User: The target is nucleoside-diphosphate kinase from the Terrabacteria group of bacteria, and the binder is a 71-residue minibinder.
Target sequence: MIEQCYVMVKPGFTKPEVIQKTINTIISKDFKLVDSSYIYYDEECARLHYIEKEVRPYFCELVKYLTSGPAFGMIFEGEDAVPAIRSIVEDLRHDLKVECNLQTDVMRNVLHCSSKTKVGNKMLELDTQREIALFYYLKEKTERL
Starting binder, our first template: NEEEREELIELAEEVLRLLDEAIRQGDEEAVRQYMRAYRAFRRGIRDPDLREEAREFIREAIREQRRRRRR

Co-folded model of the target and the binder:
Amino acid sequence: MIEQCYVMVKPGFTKPEVIQKTINTIISKDFKLVDSSYIYYDEECARLHYIEKEVRPYFCELVKYLTSGPAFGMIFEGEDAVPAIRSIVEDLRHDLKVECNLQTDVMRNVLHCSSKTKVGNKMLELDTQREIALFYYLKEKTERL
Amino acid sequence: NEEEREELIELAEEVLRLLDEAIRQGDEEAVRQYMRAYRAFRRGIRDPDLREEAREFIREAIREQRRRRRR
């Protein structure tokens, strides 16, 4: 099934080298880059992005981090894009850390990638769709300035 | 319980369609209200005790924005 996946280079990692390697690696696996932009999450959007973590003690730190500077959002499209790109991103984090000499931790782990949400026995795409909507909203706000 | 969850999911699907439309139209008030509606959906999925409240919040958000558009 052809679907879209949201990938984001997190604040603090948005230098061109990291962005370009991320894009090149994913498109080399036959995924199409549909759109991309630097974006600035405001607090409300960041809280929504991390809504599944709302009950965790580190939630406020996550929100503060995501709002701390520009992120770089990317929309990819292809066959089973969400699970496939998620697997690519898991390997890519390590490669980026080594090749670009990045300082990382569990929160500041370079990349975010969409996942499907299990609710009962179903895998839902709603959270991915929400992430994509937030990207286009934030991109539009950036372009209007 | 399962029916309540599936009803919430259907409402969330509608909220996301309306959110996309509001973004395209530049309707900031609608965008923010639909974002809050989606948060209510996630809270209702996480906590069954919040499902009725989430359902009512989402439905009211949709009604309010439809009323605004008709002026």
The structures and the verdicts on binding discussed here all come from computation; none has been measured in a laboratory. I wonder if you could help me understand the effect of E6->K, E13->A, F41->L and R43->L on how well the binder recognises the target.

Reply: Recognition is predicted to suffer badly. In the template, helix 1 places E6 in a salt bridge with target K122 and E13 against target L126. On helix 2, F41 also covers L126, and R43 pairs with target E54. With all four mutations, the model finds no dependable way to dock the binder, so no new contacts can be read. E6->K may contribute, since it points a positive charge at the positive K122. The template is unchanged.

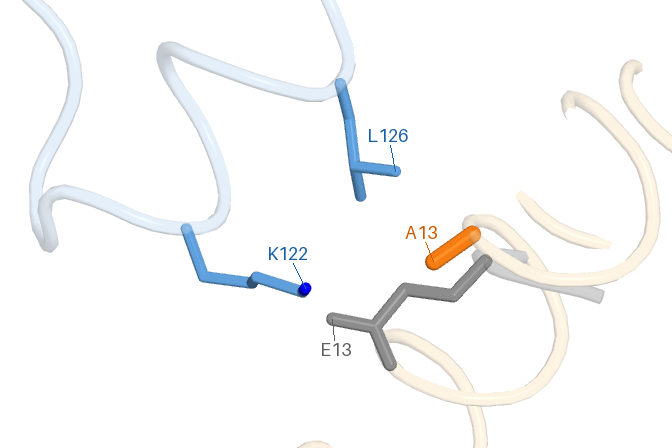
E13->A near target K122 and L126, with the old side chain in gray, the new one in orange and the target's residues in blue. The close-ups each come from a single predicted structure, whose polar contacts are dashed; the discussion ignores those that don't recur across predictions.

User: After R5->K, I9->R, E13->K and R42->Q, how well does this binder bind?

Reply: Probably much less well than before, by the prediction. On helix 1 of the template, R5 rests on target V119, I9 on L124 and E13 on L126. On helix 2, R42 lies along target I51 and forms a salt bridge with D127. The variant has no trustworthy docked arrangement. One likely factor is I9->R, which puts a charge where a greasy side chain met L124. None of these mutations is kept.

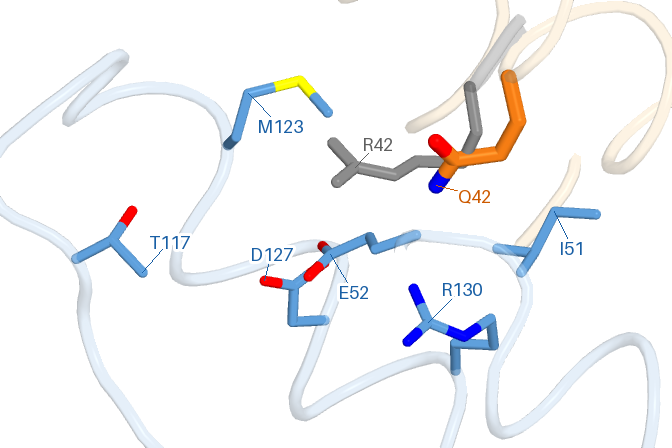
R42->Q beside target I51, E52, T117, M123, D127 and R130.

User: How would you characterise the impact of L16->H, R32->Y, R36->E and I45->A on the bound state?

Reply: The bound state is strongly destabilised, according to the model. L16, on helix 1, normally sits against target L126 and R130. On helix 2, R32 pairs with target D42 and E44 and hydrogen-bonds to Y137, R36 also pairs with E44, and I45 covers V119. None of this can be traced in the variant, whose docking is unresolved. R36->E plausibly hurts, because it sets a negative charge facing the negative E44. We go on from the same template.

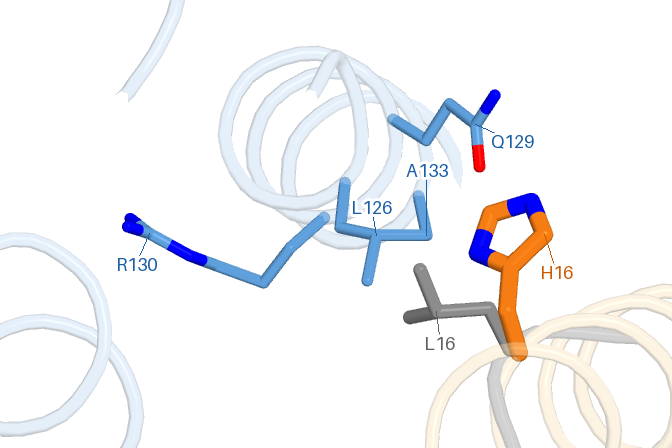
L16->H, laid onto the template's pose, near target L126, Q129, R130 and A133.

User: I wonder if you could help me understand the effect of D20->L, R32->L and R43->S on how well the binder recognises the target.

Reply: Recognition is expected to suffer severely. D20, on helix 1, only grazes target A133 in the template. The two helix 2 arginines do more: R32 forms salt bridges with D42 and E44, and R43 forms one with E54. The variant gives no reliable pose. A reasonable inference is that leucine at 32 fails because it cannot answer the target's acidic charges, though the three mutations were not separated. The template stands.

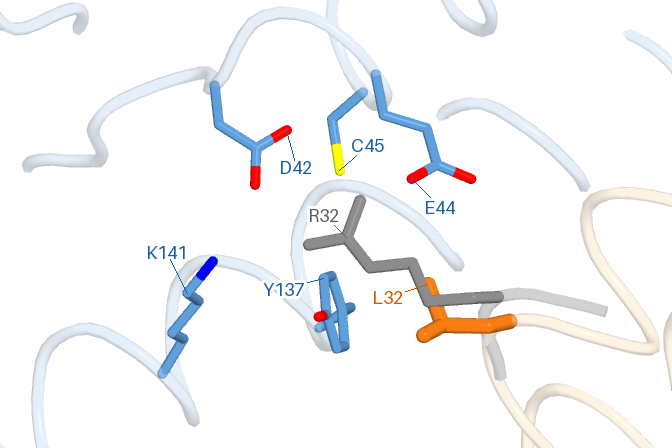
R32->L near target D42, E44, C45, Y137 and K141.

User: After E6->G, E13->D and L16->Q, how well does this binder bind?

Reply: Probably far less well than before, on the computed evidence. All three positions are on helix 1. In the template E6 pairs with target K122, E13 lies on L126, and L16 is wedged against L126 and R130. The variant's placement on the target cannot be trusted. L16->Q may matter, as it brings a polar side chain to a spot where a greasy one covered L126. Nothing carries forward.

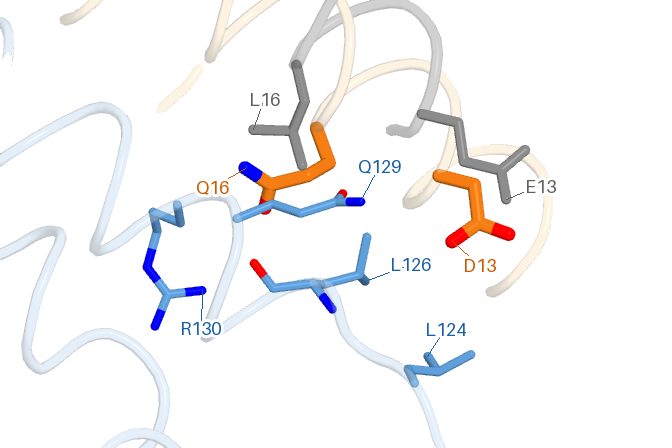
L16->Q and E13->D near target L124, L126, Q129 and R130.

User: How would you characterise the impact of L16->Y, F41->W and R42->H on the bound state?

Reply: The bound state is predicted to be heavily destabilised. L16 and F41 approach target L126 from helix 1 and helix 2 respectively, while R42 touches I51 and pairs with D127. The model cannot settle the variant onto the target. Tyrosine at 16 and tryptophan at 41 are both bulkier than what they replace, so crowding around L126 is a possible cause. The template keeps its original residues here.

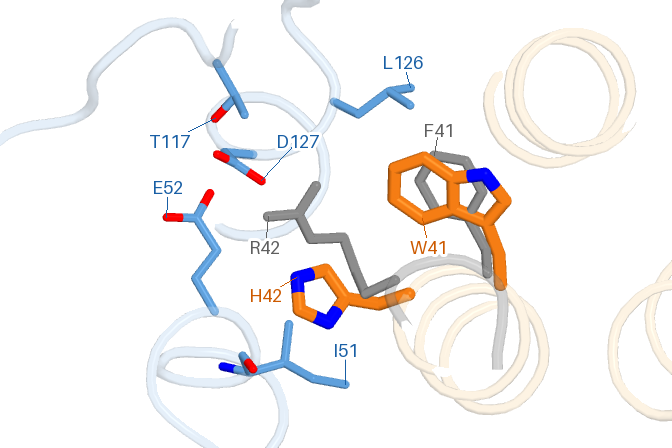
R42->H and F41->W near target I51, E52, T117, L126 and D127.

User: I wonder if you could help me understand the effect of E6->K, D20->S and R46->Q on how well the binder recognises the target.

Reply: Recognition suffers greatly in the prediction, although this time the contacts can be read. K6 has no lasting contact, where E6 had paired with target K122. S20 merely brushes A133, much as D20 did. On helix 2, R46 had a salt bridge with E54 and lay against V55; Q46 instead hydrogen-bonds to the backbone of E52. R42 also ends up near the like-charged target R130. Losing two charge pairs probably explains part of the drop. The template is retained.

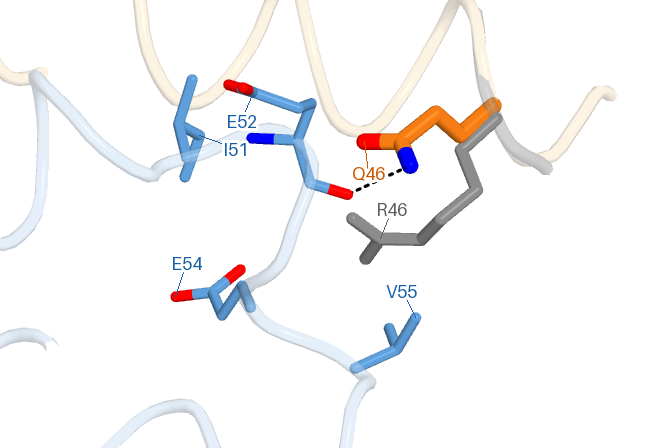
R46->Q near target I51, E52, E54 and V55.

User: After E6->D, L16->N and R36->Q, how well does this binder bind?

Reply: Probably much worse than before, if the model is right. D6 keeps the negative charge of E6 but is shorter, and its link to target K122 is gone. N16 trades the cover L16 gave L126 and R130 for a hydrogen bond to Q129. Q36 hydrogen-bonds to E44, where R36 had a salt bridge. Nearby, M35 also loses target L134. The likely theme is that polar contacts do not make up for lost greasy packing and paired charge. The template remains in place.

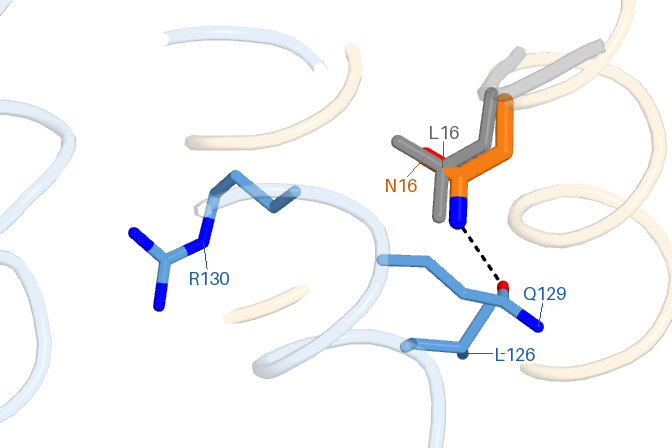
L16->N near target L126, Q129 and R130.

User: How would you characterise the impact of R5->Y, R32->V, R42->Y and R46->F on the bound state?

Reply: The bound state is markedly destabilised in the model. Y5 still rests on target V119, and Y42 still touches I51 while hydrogen-bonding to D127 and R130. The other two positions lose their partners: V32 makes no lasting contact where R32 had paired with D42 and E44, and F46 only skims T117 where R46 had paired with E54. Uncharged side chains cannot replace those salt bridges, which may be the main cost. The template does not change.

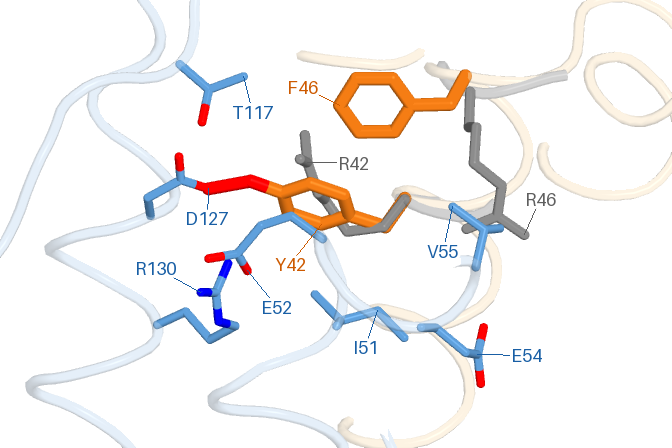
R42->Y and R46->F near target I51, E52, E54, V55, T117, D127 and R130.

User: I wonder if you could help me understand the effect of E13->S, L16->W, R42->Y and I45->A on how well the binder recognises the target.

Reply: Recognition is predicted to suffer a large loss. In the template E13 and L16 cover target L126, R42 pairs with D127, and I45 sits on V119 from helix 2. The variant yields no pose worth interpreting. I45->A may play a part, since the smaller alanine offers less greasy surface to V119, but the other three mutations could matter as much. All four are dropped.

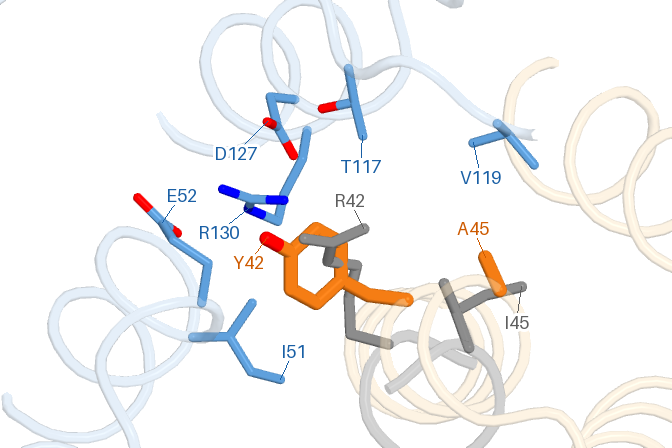
R42->Y and I45->A near target I51, E52, T117, V119, D127 and R130.

User: After R5->K, E13->Q, I23->V and M35->F, how well does this binder bind?

Reply: Probably better than before, by the prediction. K5 stays on target V119, and Q13 touches L126 only lightly. V23, on helix 1, now meets Y136 and Y137 instead of A133 and Y137. F35, on helix 2, keeps all four of M35's neighbours: C45, L48, L134 and Y137. L16 also reaches Q129. An aromatic ring at 35 may suit this greasy patch, but the gain belongs to the set. All four mutations enter the template.

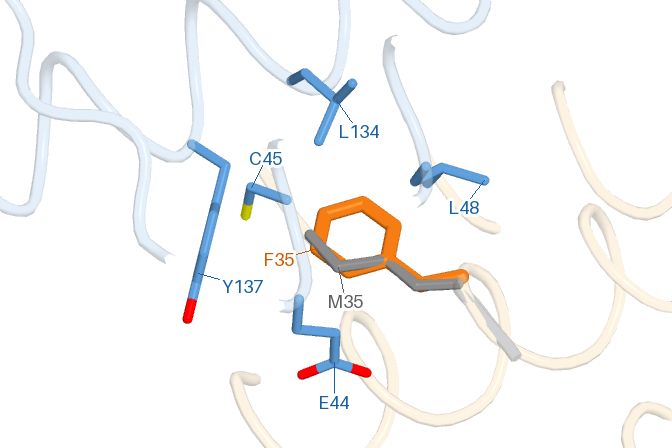
M35->F near target E44, C45, L48, L134 and Y137.

User: Starting from that updated template, how would you characterise the impact of I9->V, Q13->F, V23->L and Y38->H on the bound state?

Reply: The bound state is predicted to be severely destabilised. In the new template I9 touches target V119 and L124, Q13 lightly meets L126, and V23 lies on Y136 and Y137. Y38, on helix 2, covers L48, L126 and R130 and hydrogen-bonds to D127. The variant has no believable docked form. Y38->H could be costly, as histidine is smaller and more polar than tyrosine. The updated template is kept as it is.

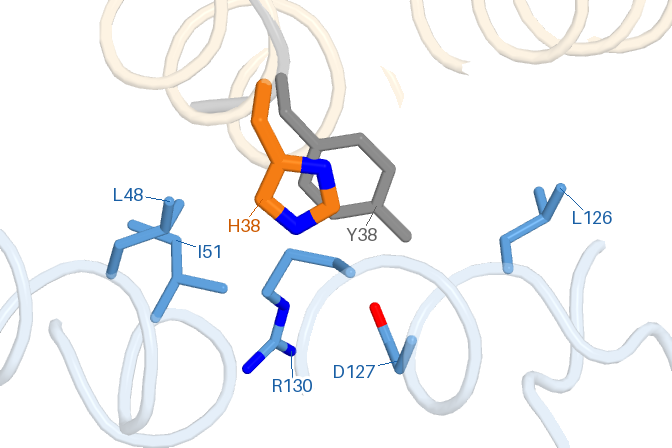
Y38->H, laid onto the template's pose, near target L48, I51, L126, D127 and R130.

User: I wonder if you could help me understand the effect of I9->A, R24->K, F41->Y and Q65->Y on how well the binder recognises the target.

Reply: Recognition looks essentially the same in the prediction. A9 keeps target V119 but gives up L124, and Y41 still covers L126. Positions 24 and 65 have no lasting contact before or after. E6 swaps its salt bridge with K122 for contact with G120 and K122 and a hydrogen bond to the backbone of N121, while R32 loses its pairing with D42. These gains and losses may roughly cancel. The template is not replaced.

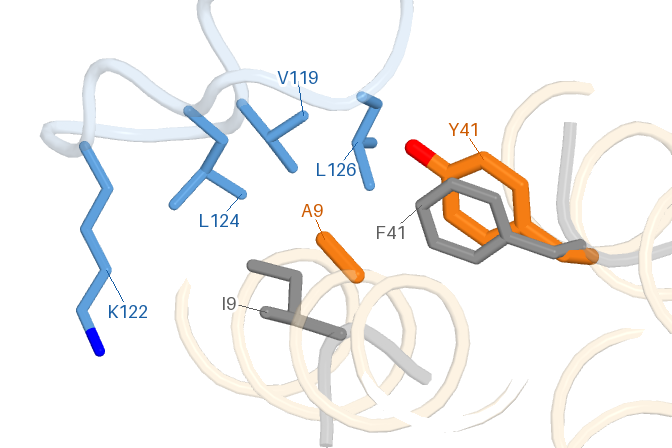
I9->A and F41->Y near target V119, K122, L124 and L126.

User: After I9->A, D20->L and F41->Y, how well does this binder bind?

Reply: Probably better than before, the model suggests. A9 and Y41 behave as in the previous variant, and E6 again turns to G120 and the N121 backbone. The new feature is L20 on helix 1, which lies against target A133 and Y136, where D20 had no lasting contact. A greasy side chain suits those neighbours, so D20->L is the likely source of the gain; the comparison is not perfectly clean, because R24->K and Q65->Y are also absent. All three mutations join the template.

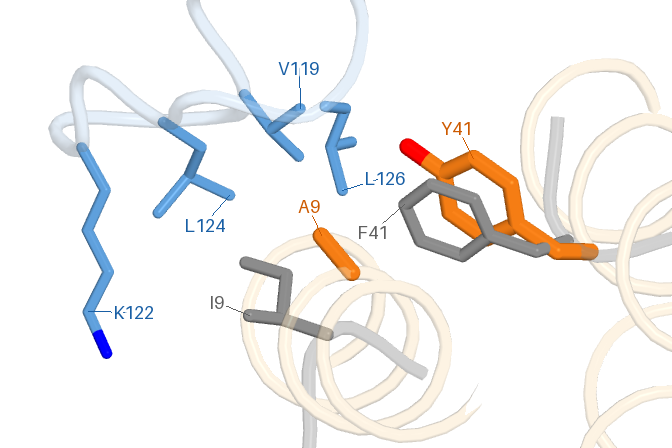
I9->A and F41->Y near target V119, K122, L124 and L126, in the variant that also carries D20->L.

User: With those in the template, how would you characterise the impact of A12->L, V31->F, R42->Q and R46->F on the bound state?

Reply: The bound state is strongly destabilised, by the model's estimate. Some contacts grow: L12 now covers target L126, and F31 reaches L48 and L134 as well as Y137. Q42 keeps I51 and hydrogen-bonds to its backbone, but leaves E52. F46 finds no lasting partner, where R46 had paired with E54, and L20 loses A133. The missing charge at 46 may outweigh the added greasy contact. The template holds.

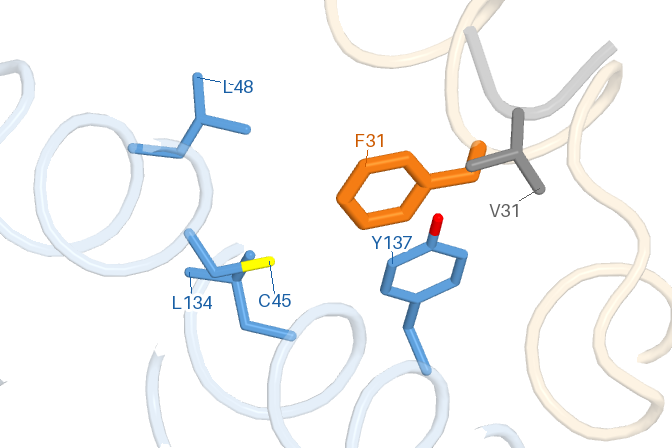
V31->F near target C45, L48, L134 and Y137.

User: I wonder if you could help me understand the effect of L20->I, E28->P, F35->W and Y38->W on how well the binder recognises the target.

Reply: Recognition is predicted to suffer profoundly. I20 keeps target A133 but swaps Y136 for I132. P28 loses the hydrogen bond E28 made to Y137. W35 gives up E44 and Y137 for R130 and A133, while W38 keeps I51 and R130 and adds L48. Elsewhere, R32 loses its salt bridge with E44 and Y41 leaves L126. The two larger tryptophans may push neighbouring contacts out of place. None of the four is adopted.

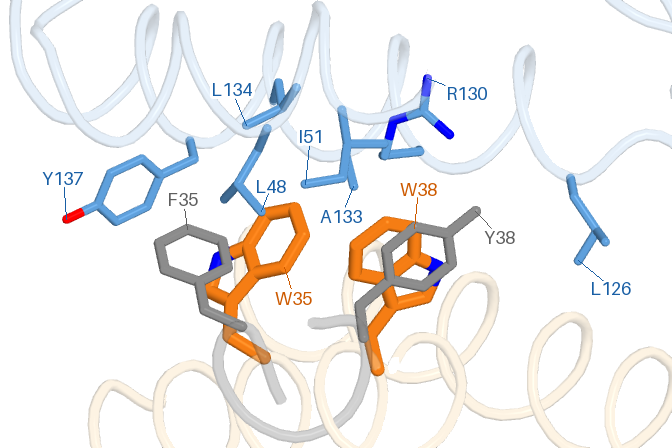
F35->W and Y38->W near target L48, I51, L126, R130, A133, L134 and Y137.

User: After R39->I, A40->V and R42->A, how well does this binder bind?

Reply: Probably about as well as before, in the prediction. On helix 2, I39 gives up R39's salt bridge with target E44 and its contact with I51, resting on L48 instead. Position 40 has no lasting contact either way, and A42 keeps I51 but not E52. R43 gains a salt bridge with E54, which may offset the charge pair lost at 39. The template is left alone.

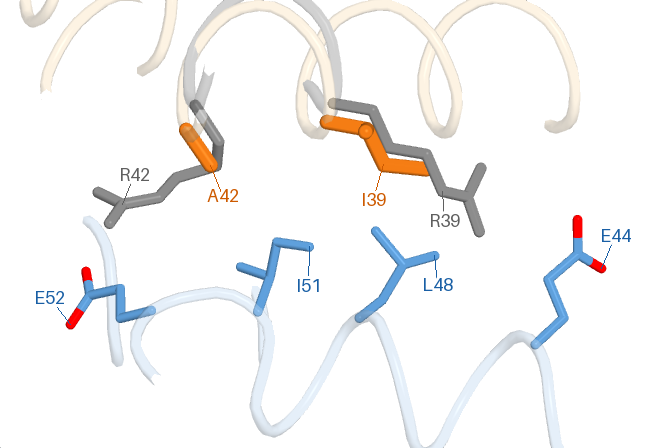
R39->I and R42->A near target E44, L48, I51 and E52.

User: Which design comes out best overall?

Reply: The template carrying R5->K, I9->A, E13->Q, D20->L, I23->V, M35->F and F41->Y. It is predicted to be far better than the starting binder.
Best design: NEEEKEELAELAQEVLRLLLEAVRQGDEEAVRQYFRAYRAYRRGIRDPDLREEAREFIREAIREQRRRRRR

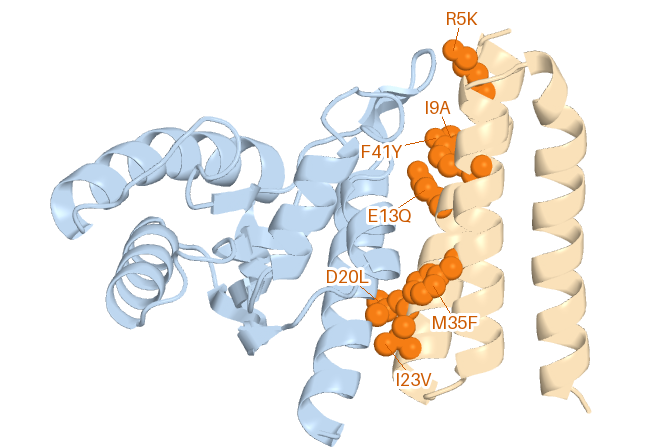
The whole final complex, with the target in pale blue, the binder in pale orange and the side chains that differ from the start as orange spheres.

User: What, then, does this target want from a binder?

Reply: The predictions favor a greasy centre ringed by matched charges. At the centre, L16 covers target L126, Q129 and R130; histidine, glutamine, asparagine, tyrosine and tryptophan there all appear only in much weaker variants. Nearby, the best design uses L20 and V23 towards A133, Y136 and Y137, F35 towards L48, L134 and Y137, and Y41 on L126. Tryptophan at 35 or 41 appears only in losing sets.

Around the centre, they favor a negative residue at 6, near G120, N121 and K122, with glutamate the only one that holds up. They also favor arginine at 32 for E44 and at 46 for E54. Every uncharged substitute tried at those two arginines comes with a large predicted loss. R39 and R42 look more replaceable, since isoleucine and alanine there, tested together, cost little. Position 9 accepts alanine, while arginine there fell in a failing set.

What to avoid, then, is a charge facing its like, a polar side chain at 16, and extra bulk where the fit is already close. Most mutations were tested in groups, so these are leanings rather than proofs, and single changes would be the way to test them.